Tuning a nanobody against a bacterial phosphatase

The target is 2,3-diketo-5-methylthio-1-phosphopentane phosphatase, a bacterial enzyme. The site combines a largely hydrophobic helical patch with neighboring loops rich in aspartate, and the binder is a 124-residue nanobody. All structures and binding outcomes here come from computed models of the complex, not from measurements.

Target sequence: MNRNKQRKALVSDFDGTISKIDFFYFVIAKLLTESDIQPWLDYQEGKITHIEALTRIFKKIRLDKEDFHKLVLELPIEECFIDTVKYCNENNIDFYIVSAGADYYIKVILEHLKVQNLVKLISNKSCYSKEEGLQIIEPDKTSPFYSIEYGISKKLVVESVRKDSDFTVFAGDGRPDIEAARLADKVFAKDLLLDLCKEANIKAKELTSYGEILEYLKDE

Starting nanobody: EVQLVESGGGVVQPGGSLRLSCAASGFNIRFWDLYWYRQAAGIERELIASITSDGITEYVDSVKGRFTISRDNSENTMYLQMNSLRAEDTGLYYCTAIFYYGKSPSYRRSLDYWGQGTLVTVSS

Predicted starting complex, target first:
Amino acid sequence: MNRNKQRKALVSDFDGTISKIDFFYFVIAKLLTESDIQPWLDYQEGKITHIEALTRIFKKIRLDKEDFHKLVLELPIEECFIDTVKYCNENNIDFYIVSAGADYYIKVILEHLKVQNLVKLISNKSCYSKEEGLQIIEPDKTSPFYSIEYGISKKLVVESVRKDSDFTVFAGDGRPDIEAARLADKVFAKDLLLDLCKEANIKAKELTSYGEILEYLKDE
Amino acid sequence: EVQLVESGGGVVQPGGSLRLSCAASGFNIRFWDLYWYRQAAGIERELIASITSDGITEYVDSVKGRFTISRDNSENTMYLQMNSLRAEDTGLYYCTAIFYYGKSPSYRRSLDYWGQGTLVTVSS
């Protein structure tokens, strides 16, 4: 008689969680001038949505495709990410990447690391050309995960994942992650999310490196 | 490829002047804080001067009034003007660029780039 194993899922933010720095900050650090940052300031002041700010900024990138891919591949990735993906795949743990950024650069990275077929990516659709930069395609309002602010609601993704999983681990680092963190059974939080979880009395473990997620999964 | 390349070092007499340059390639210095460090033989590197992305400068007491840090964002270059040089200014001079980021004041993170150094020798 076979026992059913507890079905587990890992739902992880990409920017600032799998990557050591958000791709947006990396673009600012490497490419942008003072006039290019205004849409982000407008978002911080509440004048435009998060996705509108990213859309305006990413459209300003003017690298040819080859140089853009080189920039993307310079983004520092957590050392234990690949090992964690492989462990999840070998142990029937579903690995979701959920992102309010753009799927193009995430796909380039996942393909380079050869893990694109081992994870489920939920992010804003995007495309790239030298002439148009990184374009976020208008989010589908009929999507089950639609968010007017972010394009993708991490809360709705975790809700959907929990329908098929007995135990959900969430990892993130920012304000968009708080409601997803509230729904998960185990939370790894860094940066702003850690502070927000403490304020909201959400039990969370401080995420100092991605290897701590792998260690946790192995011990369970 | 990201590089910071220092130049302008050399041998100079006490009381003399030198101008060091730090040329950046592979990134735009506009939003970066920039630093000069020096390392004398047998001593740990010490921070001597800094300039923020918006132009605010700071100096350690031993160089204040003699050294001037500046940046030229259009040339992607930082400078250190060193006047009234003394024997104790002898050392290897490094430039550093640091980009600070983070979503919470509690968790400040950075990207750091370092140059290889240029030698300054002050001797009679």

Residues are numbered sequentially along each chain, without an antibody numbering scheme. Each mutant is built on and compared with the current lead, initially the starting nanobody.

What does Ser53→His do in the nanobody's CDR2, where the serine has no consistent contact with the target?

Prediction: The mutant is far less likely to bind, by the model. It has no reliable placement on the target, and the original contacts do not explain why.

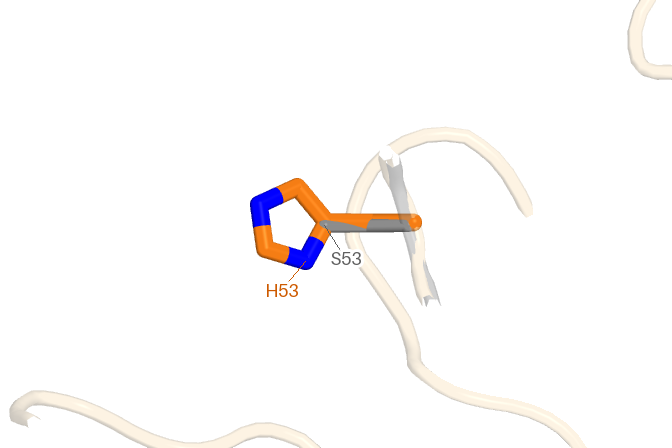
Ser53→His overlaid on the lead's pose, with the old side chain gray and the new one orange; target residues, blue in other close-ups, are too distant to appear. Dashes in these pictures mark polar contacts in a single prediction; the description keeps to bonds found in a majority of the models.

Ser104 in CDR3 hydrogen-bonds to target Asp195 and, through its backbone, to Asp191, while resting against Leu192. How does Ser104→Trp fare?

Prediction: The model makes binding much less likely and settles on no convincing complex. A bulky indole probably cannot fit where serine does, and it removes a hydroxyl suited to Asp195.

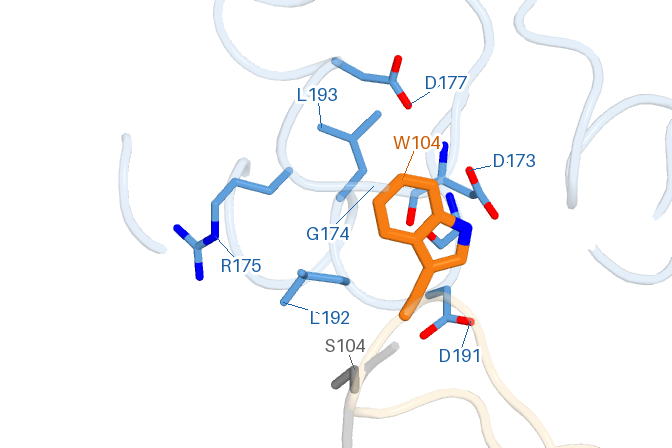
Ser104→Trp overlaid on the lead's pose, near target Asp173, Lys190, Asp191 and Leu192.

What about Trp32→Val + Ser104→Asn + Tyr107→Lys? Besides changing that same serine, this replaces CDR1's Trp32, which lies against target Ala29 and hydrogen-bonds to its backbone, and CDR3's Tyr107, which covers target Asp191 and Leu194.

Prediction: Binding is far less likely in the model, and the new contacts are uncertain. Losing aromatic surface in both loops may matter, but the individual effects cannot be separated here.

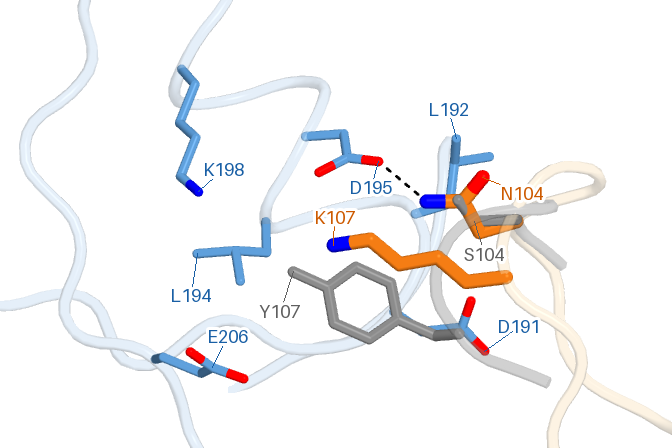
Ser104→Asn + Tyr107→Lys, with target Asp191, Leu192, Leu194 and Asp195.

Phe27 in CDR1 leans on target Lys30. What happens with Phe27→Tyr?

Prediction: By the model, this mutant is much less likely to bind, and no dependable arrangement emerges. The added hydroxyl may be awkward in a nonpolar setting, though the Lys30 contact alone does not explain so large an effect.

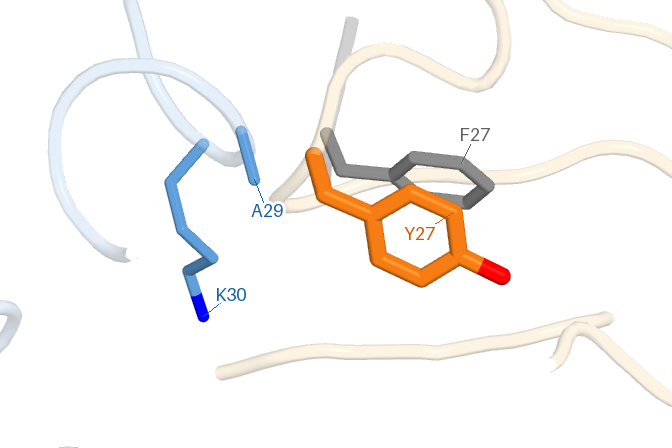
Phe27→Tyr beside target Ala29 and Lys30.

What follows from Phe27→Ile + Trp32→Pro + Gly102→Ala? The CDR1 aromatics meet target Lys30 and Ala29, respectively, while Gly102 in CDR3 only grazes target Tyr25 and Asp191.

Prediction: Modelled binding becomes far less likely, with no clear docking position. Proline and alanine both restrict the backbone more than the residues they replace, so altered loop shapes could compound the loss of the aromatic rings.

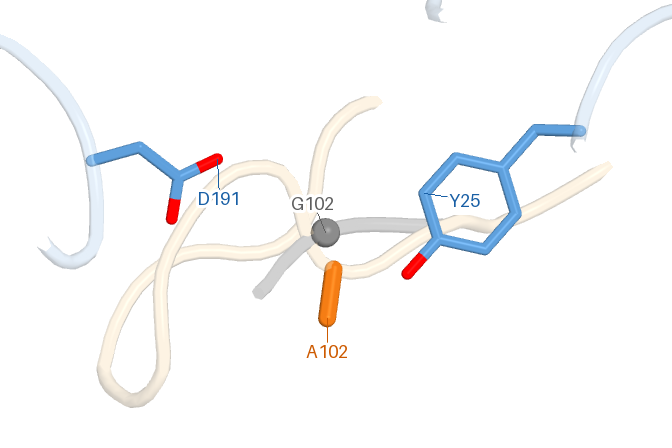
Gly102→Ala overlaid on the lead's pose, with target Tyr25 and Asp191.

How does CDR3 respond to Gly102→Arg + Tyr107→Asp + Arg109→Glu? Gly102 brushes target Tyr25 and Asp191, Tyr107 rests on Asp191 and Leu194, and Arg109 sits near the target's similarly charged Lys190.

Prediction: The combination is much less likely to bind, according to the model, which cannot place it reliably. Glutamate might look like a partner for Lys190, but the surrounding target surface is acidic and may repel the added carboxylates.

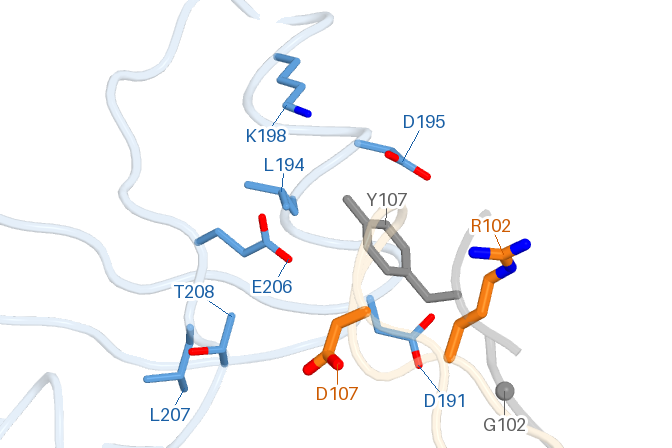
Gly102→Arg + Tyr107→Asp overlaid on the lead's pose, near target Asp191, Leu194, Asp195 and Lys198.

What does Tyr107→Pro do alone, replacing the ring that lies over target Asp191 and Leu194?

Prediction: It leaves the nanobody far less likely to bind in the model, without a trustworthy complex. Proline probably cannot cover the same surface and may also bend CDR3.

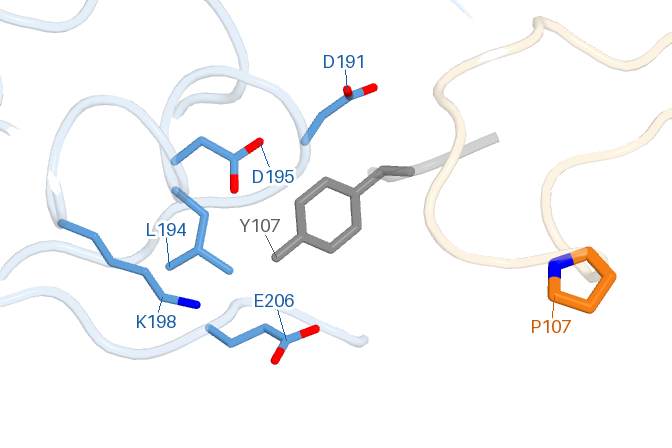
Tyr107→Pro overlaid on the lead's pose, with target Asp191, Leu194 and Asp195.

And what of Trp32→Val alone, where tryptophan both touches and hydrogen-bonds to target Ala29?

Prediction: The model rates binding much less likely and finds no secure placement. Valine is hydrophobic too, but it lacks the indole's reach and hydrogen-bond donor, either of which may be needed at Ala29.

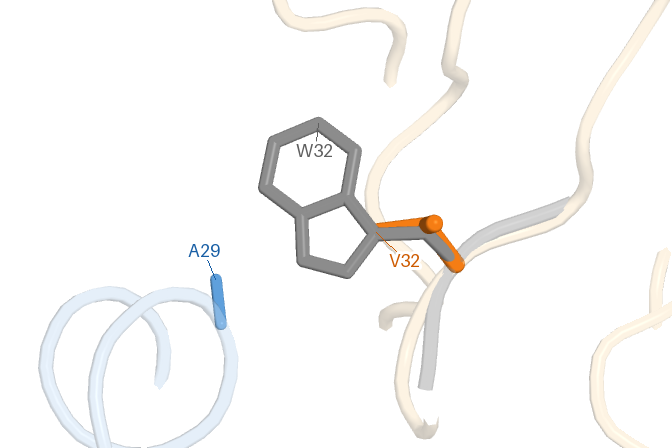
Trp32→Val overlaid on the lead's pose, beside target Ala29.

Lys103 in CDR3 forms salt bridges with target Asp22 and Asp173, lies along Tyr25 and Leu192, and hydrogen-bonds through its backbone to Asp191. What is the effect of Lys103→Asn?

Prediction: This mutant is far less likely to bind, by the model, and its position on the target is unresolved. Short, neutral asparagine presumably cannot replace a positive charge reaching between the aspartates.

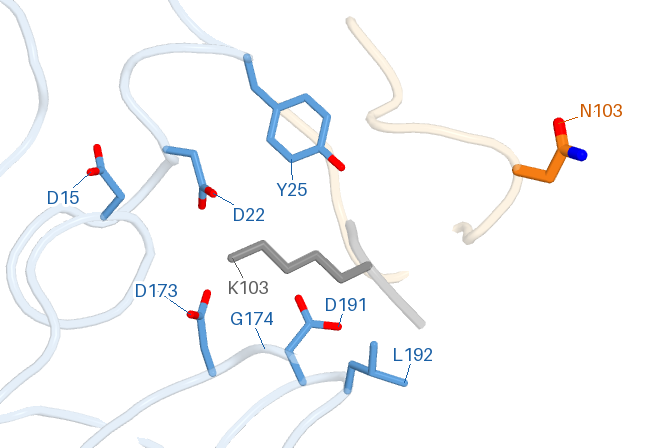
Lys103→Asn overlaid on the lead's pose, among target Asp22, Tyr25, Asp173 and Asp191.

What happens with Trp32→Phe + Asp54→Glu + Tyr107→Pro? Trp32 engages target Ala29, Tyr107 meets target Asp191 and Leu194, and Asp54 in CDR2 has no regular partner on the target.

Prediction: Binding is computed to be much less likely, with no credible docked structure. Tyr107→Pro is very damaging alone, so this says little about the other two, more conservative substitutions.

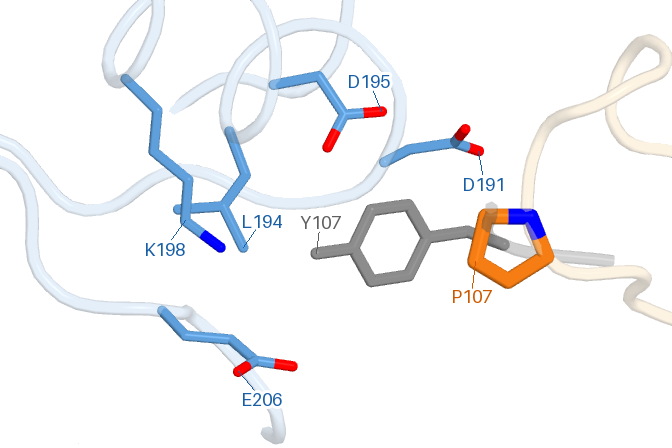
Tyr107→Pro from this combination, overlaid on the lead's pose near target Asp191, Leu194 and Asp195.

How does Asn28→Trp + Trp32→Leu + Tyr101→Glu fare? In CDR1, Asn28 shares a backbone-to-backbone hydrogen bond with target Lys30, and Trp32 holds Ala29. In CDR3, Tyr101 nestles against target Ile21 and Tyr25 and hydrogen-bonds to the backbone of Lys20.

Prediction: The model finds this mutant far less likely to bind and leaves its contacts undefined. A charge facing hydrophobic Ile21 and the missing indole at position 32 are both plausible causes. The starting nanobody remains the current lead.

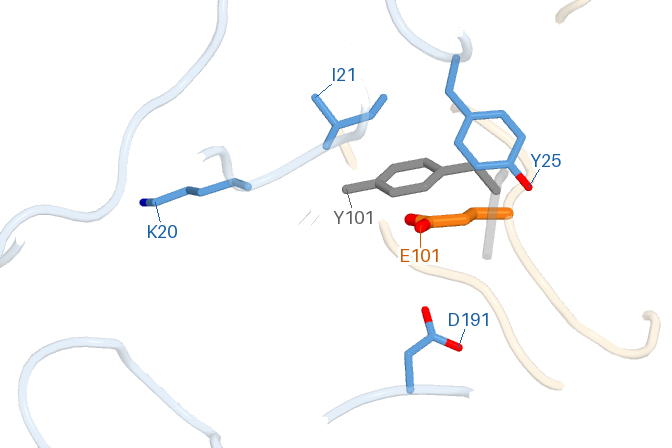
Tyr101→Glu overlaid on the lead's pose, with target Lys20, Ile21, Tyr25 and Asp191.

Phe31 in CDR1 sits against target Ile28, Thr33 and Glu34. What does Phe31→Leu do?

Prediction: The mutant is more likely to bind, by the model, and becomes the current lead. Leucine touches the same residues. Elsewhere, the nanobody's Phe99 gains contact with target Tyr25, while its Arg30 loses a salt bridge to target Glu34. The smaller hydrophobic side chain may let the loops settle more comfortably against the helix.

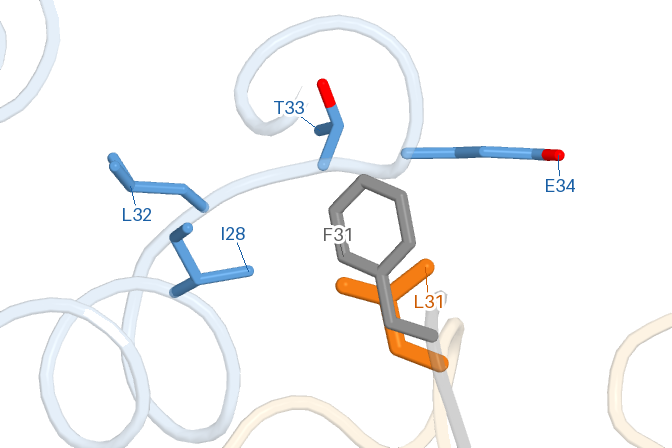
Phe31→Leu with target Ile28, Leu32, Thr33 and Glu34.

In this lead, the nanobody's Arg109 is still near target Lys190, but also forms salt bridges with Asp173 and Asp191 and hydrogen-bonds to the backbones of Gly16 and Lys20. What comes of Arg109→Val?

Prediction: Binding becomes far less likely in the model, which offers no reliable complex. Valine can make none of those polar interactions, and their value apparently outweighs any repulsion from Lys190. Arginine stays.

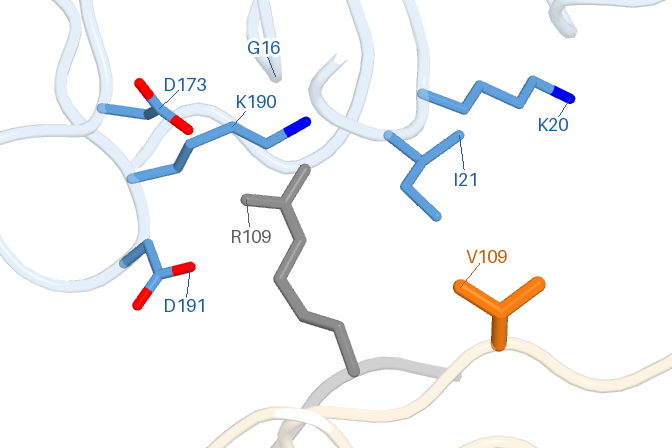
Arg109→Val overlaid on the lead's pose, near target Gly16, Lys20, Asp173, Lys190 and Asp191.

What about Tyr101→Phe + Ser106→Lys + Asp112→Glu, all in CDR3? Tyr101 contacts target Ile21 and Tyr25 and hydrogen-bonds to the Lys20 backbone, Ser106 just skims target Asp195, and Asp112 makes no lasting contact.

Prediction: By the model, this mutant is more likely to bind, and all three substitutions join Leu31 in the current lead. Phe101 gives up the hydrogen bond but keeps the ring contacts. Lys106 forms a salt bridge with target Asp195, although it also approaches the positive Lys198, and Glu112 has no steady partner. The added charge pairing may help, but no substitution can be credited individually.

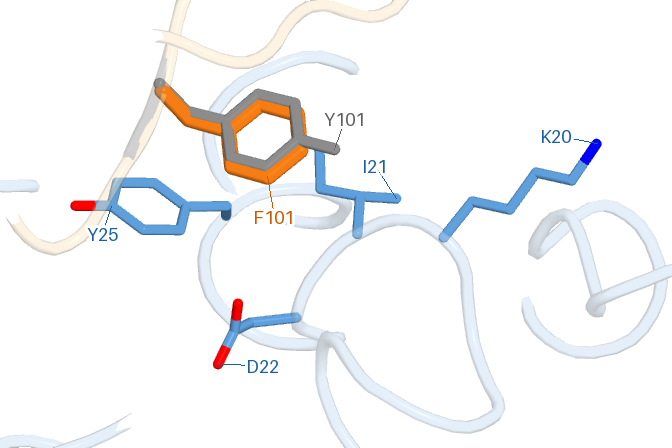
Tyr101→Phe with target Lys20, Ile21, Asp22 and Tyr25.

Arg30 in CDR1 now rests against target Thr33. How does Arg30→Ser fare?

Prediction: The model judges binding more likely, and the substitution is kept. Serine still touches Thr33, while the nanobody's Phe99 gains contact with target Ile28 and its Arg109 loses packing against target Gly16. With its Glu34 salt bridge already gone, the long, flexible arginine at position 30 may offer little that a small residue cannot.

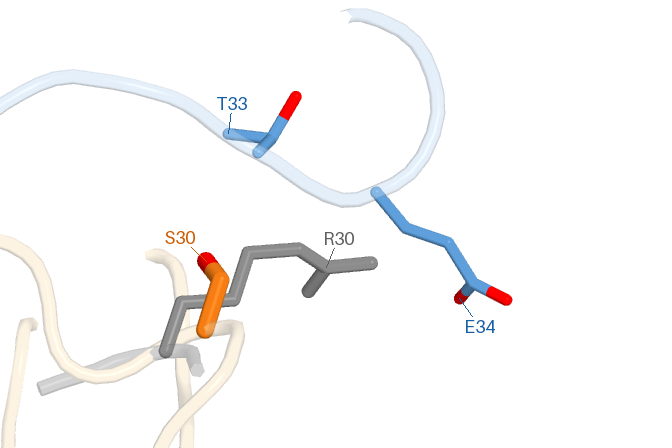
Arg30→Ser beside target Thr33 and Glu34.

The best design overall carries Arg30→Ser + Phe31→Leu + Tyr101→Phe + Ser106→Lys + Asp112→Glu. By the model, it is far more likely to bind than the starting nanobody, and its interface is predicted with confidence.

Final nanobody: EVQLVESGGGVVQPGGSLRLSCAASGFNISLWDLYWYRQAAGIERELIASITSDGITEYVDSVKGRFTISRDNSENTMYLQMNSLRAEDTGLYYCTAIFYFGKSPKYRRSLEYWGQGTLVTVSS

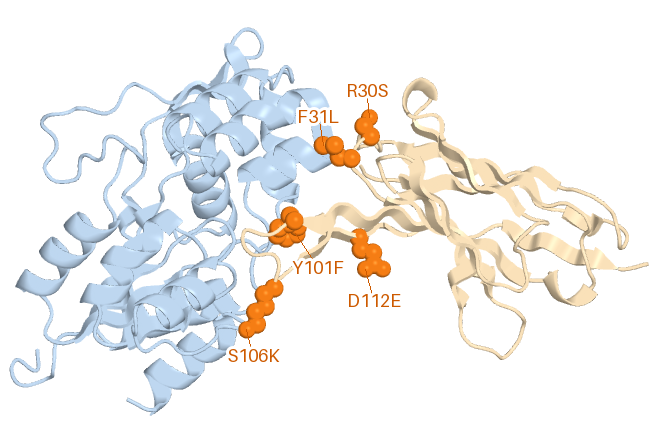
The final complex, with the target pale blue, the nanobody pale orange and side chains that differ from the start as orange spheres.

So what does this target want? Along its helical patch, the predictions favor hydrophobic side chains of particular shapes: the binder's Phe27 against target Lys30, Trp32 with its hydrogen bond to Ala29, and leucine over phenylalanine at position 31. With that leucine present, serine is preferred to arginine at position 30. The binder's Phe99, Phe101 and Leu111 cover the surface around target Ile21, Tyr25 and Phe26. The hydroxyl at position 101 appears dispensable, at least alongside the accompanying substitutions.

On the acidic side, the predictions favor long, positive side chains, with the binder's Lys103 reaching target Asp22 and Asp173, and its Arg109 reaching Asp173 and Asp191. They also favor a small, polar Ser104 and a broad Tyr107 ring over target Leu194. The case for Lys106 is less certain, since its salt bridge to Asp195 does not persist in the final model.

The predictions argue against removing the charges at binder positions 103 and 109, crowding position 104, shrinking Trp32 to valine or putting proline at 107, and more tentatively against adding acidic residues that face the target's aspartates. Modest-looking changes need checking too: both Phe27→Tyr and Ser53→His make modelled binding far less likely.